Designing a nanobody against a Plasmodium berghei Cir/Yir/Bir protein

How can a binder cover greasy side chains without stranding the charged ones beside them? That is the problem posed by this largely helical site on a putative Cir/Yir/Bir variant antigen from Plasmodium berghei, where aliphatic and aromatic residues lie among lysines and aspartates.

Target, possibly one domain of the protein: MDINISHMSKFYKLLKLLCDMDTSYNNENSSQALEHAKAFADEYQKLLNDDNNIDNSSYNKVLLVLSNYYNNFEKGRSYNGTSINLSP

Starting nanobody: QVQLQESGGGLVQAGGSLRLSCAASGSTSSILVMGWYRQAPGKEREFVAAIARGIPPLYADSVKGRFTISRDNAKNTVYLQMNSLKPEDTAVYYCAVRLYDDPDRPYWGQGTQVTVSS

Predicted complex (target, then binder):
Amino acid sequence: MDINISHMSKFYKLLKLLCDMDTSYNNENSSQALEHAKAFADEYQKLLNDDNNIDNSSYNKVLLVLSNYYNNFEKGRSYNGTSINLSP
Amino acid sequence: QVQLQESGGGLVQAGGSLRLSCAASGSTSSILVMGWYRQAPGKEREFVAAIARGIPPLYADSVKGRFTISRDNAKNTVYLQMNSLKPEDTAVYYCAVRLYDDPDRPYWGQGTQVTVSS
């Protein structure tokens, strides 16, 4: 099954949220960075549970790369004493 | 504003190789992701490969092991090395970027034709 523009739009939505987190962090706006991190976690979980995507192993592999990037980004970071983990 | 210039397309025999290039110019201060898509006649534009800072390069299953994406950050240029080409790889290949400062807006190149003859 091919990964199409619609699949990649969902992936890029997650990537945008990572970008928003990084921008907020670099601007020292911890509350905004936390809001983007929450949005990323919620959207990631939604895409993991989406029945339309569950059988597309290529797309799921791409999503896994983003989760690894998120986890590496979050290592050693704190948002006003709070961190958000992408736990099962 | 970002402008993309693609090059490297052409006609090649099956089993051959091509290298595509895409140079970004203009307001390129923060490129988030650069990538390649392709569109064969009568088909949807499909993802081929992408490269972003901090994550491994991403590939569609149909090209994994045959295509390699790489980036020259000094030149804001992305490359797609295409090996072991098949007739099924025949398509117009498009470069795409998203900027860190405006990650919701994709910028597309004009496309470069790749034709693989058997």

Structures and outcomes are computed rather than measured, so every verdict on binding is a prediction from a modelled interface. Numbering is sequential along each chain and follows no antibody scheme. All edits are in the binder, and each variant is built on and compared with the best design so far. At first that is the starting nanobody, which has no reliable modelled position on the target.

1. Problem: What does Y100F/D104S do in CDR3? Solution: Computed binding goes down. The edits remove a hydroxyl and a negative charge, but neither design docks convincingly, so no contact explains the drop. The start is kept.

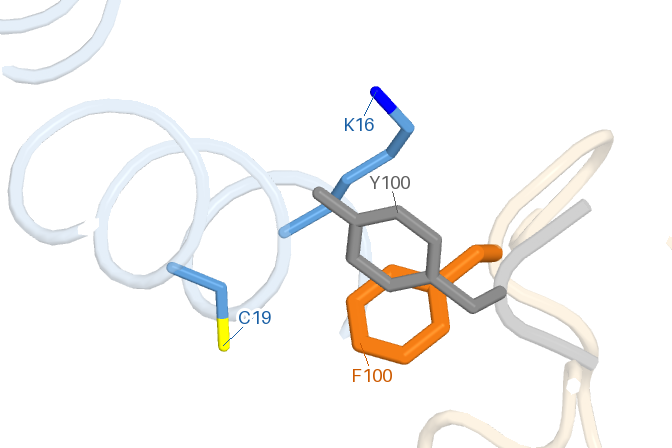
Y100F near target K16 and C19, with the old binder laid onto the new pose; in close-ups the old side chain is gray, the new one orange and the target's residues blue. Dashes in these pictures mark polar contacts in a single prediction; only those that persist from model to model count as bonds in the text.

2. Problem: How does A52P/R98S fare? Solution: It is expected to be a weaker binder and is discarded. Proline restricts the CDR2 backbone and serine replaces a long cation in CDR3, while the pose stays uncertain.

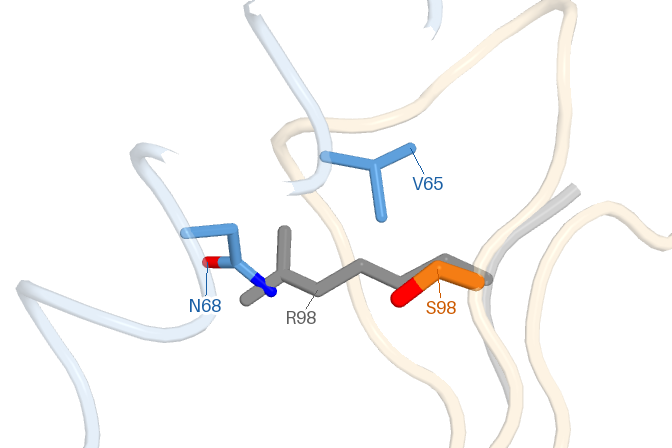
R98S with target V65 and N68, the old binder overlaid on the new pose.

3. Problem: What happens with G54S/L58Y, both in CDR2? Solution: The modelled interface deteriorates. Each edit adds bulk and a hydroxyl, with no dependable contacts to show for it, so neither is retained.

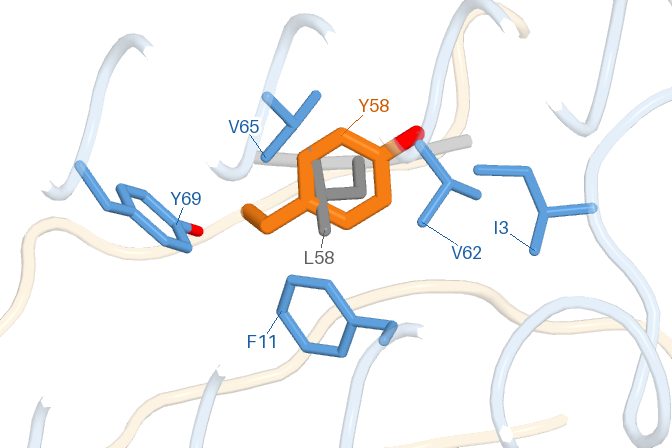
L58Y among target I3, F11, V62, V65 and Y69.

4. Problem: What is the effect of I55S/P103Y? Solution: Predicted affinity decreases. CDR2 loses a hydrophobic side chain and CDR3 trades a rigid proline for an aromatic ring. The placement is too doubtful to blame either, and both are dropped.

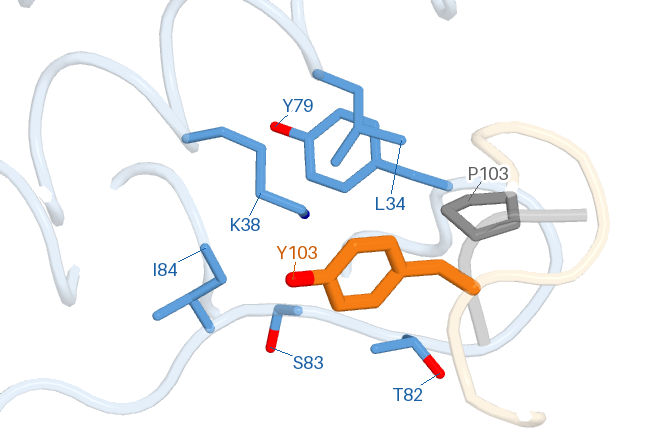
P103Y near target L34, K38, Y79 and I84, the old binder overlaid on the new pose.

5. Problem: How does R98S/Y100F compare? Solution: The pair is predicted to be deleterious. It strips hydrogen-bonding capacity from CDR3 and leaves the binder without a settled position. The start remains the best design so far.

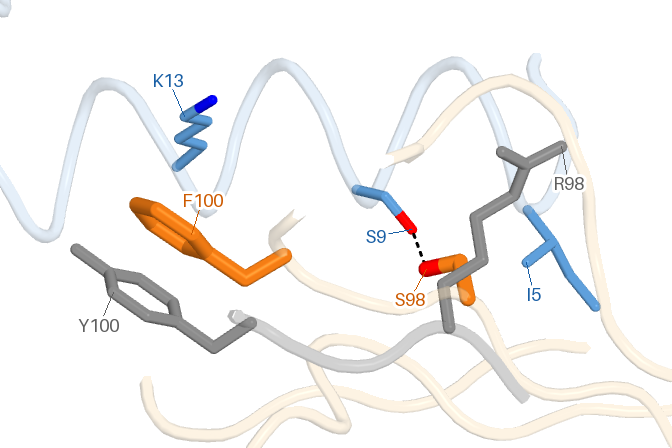
R98S/Y100F with target I5, S9 and K13, the old binder overlaid on the new pose.

6. Problem: What comes of L32I/Y100F? Solution: Computed binding falls, and the variant is set aside. These conservative edits shift a branch point in CDR1 and remove a hydroxyl in CDR3, yielding no credible pose.

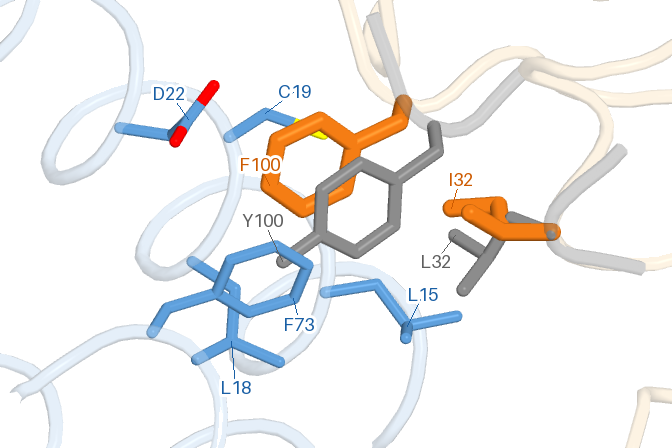
L32I/Y100F with target L15, L18, C19, D22 and F73, the old binder overlaid on the new pose.

7. Problem: What if CDR3 carries R98G/R105Y? Solution: A weaker binder is expected. Two positive charges give way to a flexible glycine and an aromatic ring, but the docking is unresolved and the edits are not kept.

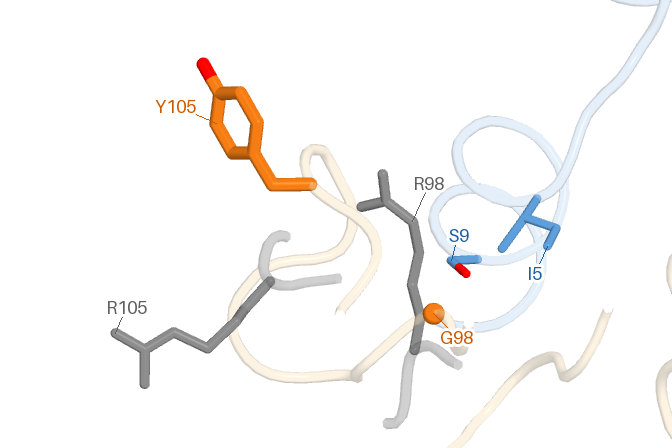
R98G/R105Y near target I5 and S9, the old binder overlaid on the new pose.

8. Problem: Where does R53W/L58F lead? Solution: Predicted affinity goes down, so the start stays. Aromatic rings can bury substantial surface, yet adding these two to CDR2 produces no well-defined fit.

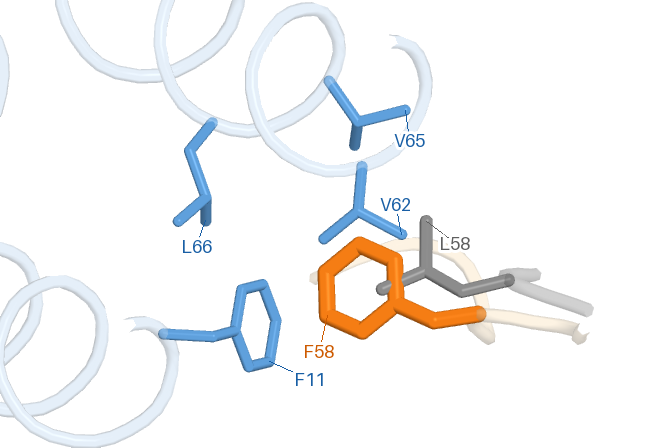
L58F beside target F11, V62, V65 and L66.

9. Problem: How does the model respond to R98Y/D104G? Solution: The modelled interface deteriorates, and the pair is discarded. CDR3 loses one charge of each sign, with no trustworthy contacts before or after.

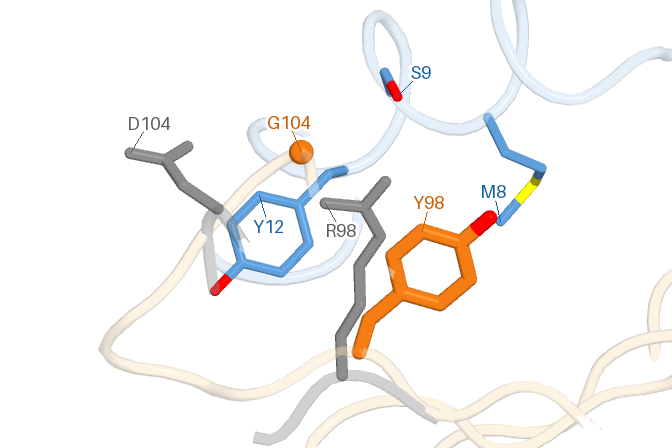
R98Y/D104G with target M8, S9 and Y12, the old binder overlaid on the new pose.

10. Problem: What does L32V/Y100L change? Solution: Computed binding goes down. Both side chains shrink, one in CDR1 and one in CDR3. That could cost packing, but the uncertain pose cannot confirm it. Neither edit carries forward.

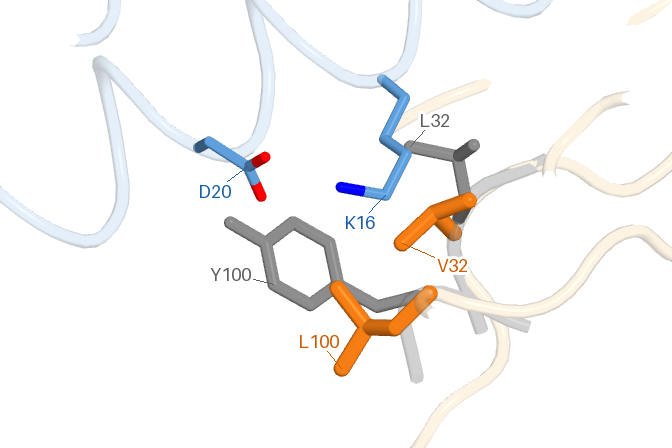
L32V/Y100L with target K16 and D20, the old binder overlaid on the new pose.

11. Problem: What about G54F/R98E? Solution: These edits are predicted to be deleterious and are dropped. CDR2 gains a rigid ring and a CDR3 charge is reversed, while the binder's location remains in doubt.

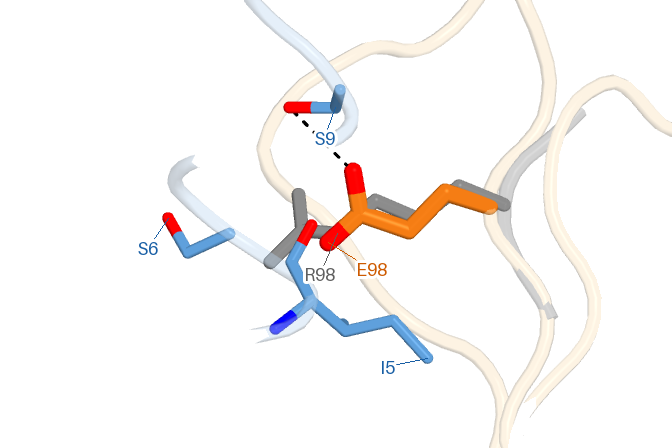
R98E near target I5, S6 and S9, the old binder overlaid on the new pose.

12. Problem: How does L58V/Y100I perform? Solution: It is expected to bind more weakly, leaving the start in place. CDR2 and CDR3 each receive a smaller, beta-branched side chain, and no reliable interface emerges.

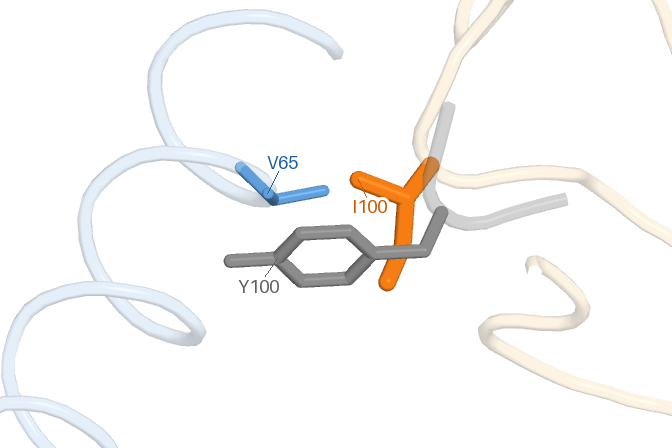
Y100I beside target V65, the old binder overlaid on the new pose.

13. Problem: What follows from L58F/D104Q? Solution: Predicted affinity decreases. A CDR2 ring now accompanies a neutral amide in CDR3, but there are no firm contacts to interpret, and the variant is abandoned.

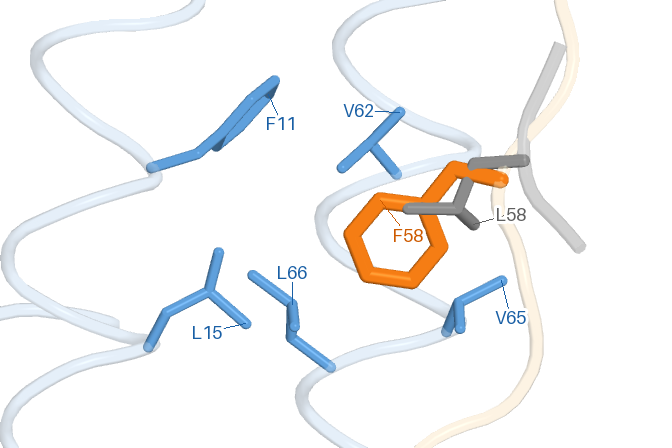
L58F among target F11, L15, V62, V65 and L66.

14. Problem: What results from V33L/A52L? Solution: The modelled interface deteriorates. Enlarging hydrophobic side chains in CDR1 and CDR2 does not settle the pose, so the start is still the best design so far.

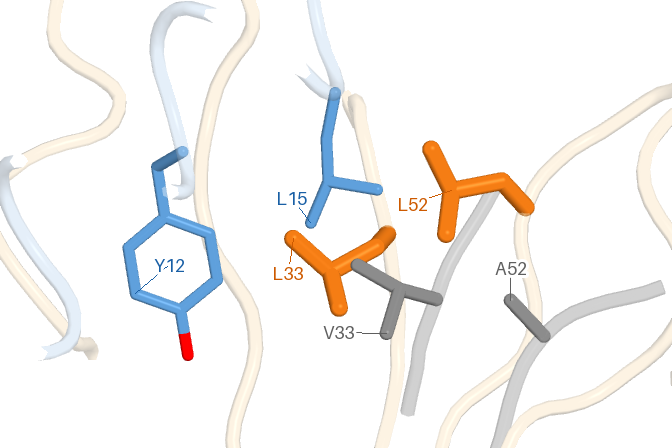
V33L/A52L with target Y12 and L15.

15. Problem: What does A52P/G54L do in CDR2? Solution: Computed binding goes up by a large margin. Where no contacts could be trusted before, binder L54 now nestles against target L18, C19, D22 and Y69, while binder P52 just grazes target L15. Leucine plausibly covers a mostly nonpolar patch that glycine cannot reach, and proline may steady the loop. Neither edit is tested alone, and A52P with R98S is predicted to be deleterious, so the credit belongs to the pair. It becomes the best design so far.

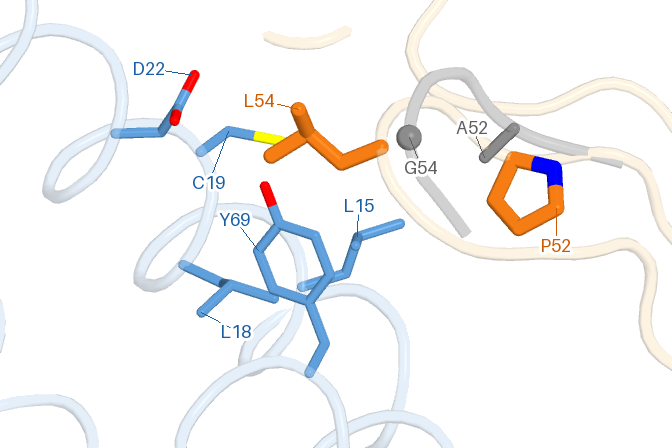
A52P/G54L with target L15, L18, C19, D22 and Y69, the old binder overlaid on the new pose.

16. Problem: What happens when R98S/D104S is added in CDR3? Solution: Predicted affinity increases, and both edits are kept. Binder R98 hydrogen-bonds to target S9 and rests against S9 and Y12, whereas its replacement S98 only brushes Y12. Binder D104 lies against target K13, whereas S104 makes hydrogen bonds with target S9, involving the backbone of each. The serines may let the loop sit more snugly and avoid burying charge, though their separate effects are unknown. Each also appears in unsuccessful variants of the start, which suggests that context matters.

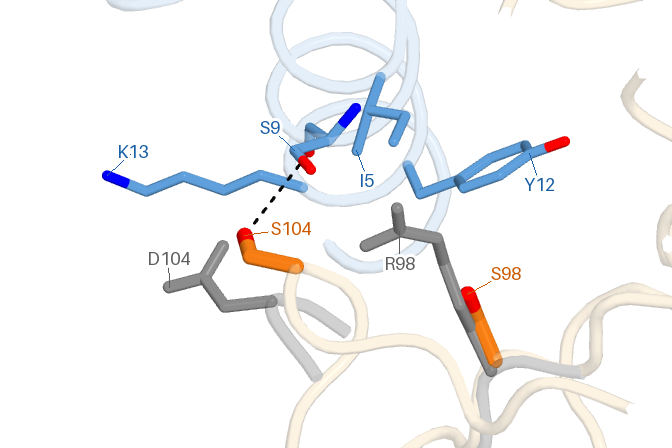
R98S/D104S with target I5, S9, Y12 and K13.

The best design overall carries A52P/G54L/R98S/D104S. It is expected to be a much stronger binder than the start, with moderate confidence in its modelled interface.

Final nanobody: QVQLQESGGGLVQAGGSLRLSCAASGSTSSILVMGWYRQAPGKEREFVAAIPRLIPPLYADSVKGRFTISRDNAKNTVYLQMNSLKPEDTAVYYCAVSLYDDPSRPYWGQGTQVTVSS

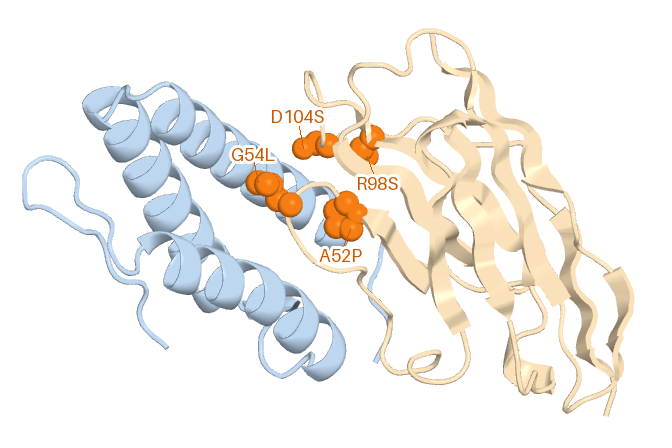
The final complex, with the target pale blue, the binder pale orange and the side chains that differ from the start as orange spheres.

What does this target want from a binder? The predictions favor hydrophobic CDR2 side chains on its nonpolar helical surface. Binder L54 covers target L18, C19 and Y69; binder I55 meets target F11, L15, V65, L66 and Y69; and binder L58 meets target F11, V62 and V65. From CDR1, L32 and V33 add packing on target L15 and Y12, respectively.

In CDR3, the predictions favor small, neutral residues at 98 and 104 together, with S104 bonding to target S9. Binder Y100 offers a ring to target K16 and C19 and a hydrogen bond to D20, while binder P103 lies against target Y12, K13 and K16.

The framework also carries the modelled interface. Binder Y37, R45 and W108 surround target I5, binder F47 packs on target I3 and M8 and pairs backbones with I3, and binder D61 forms a salt bridge with target K61 and a hydrogen bond with S58.

The predictions argue against restoring the charged pair at 98 and 104, or adding bulk indiscriminately. Binder E46 sits near target D2, a possible repulsion that no variant tests. Replacements at 32, 33, 55, 58, 100 and 103 all come in pairs predicted to be deleterious, but without dependable poses they are only weak evidence for what to avoid.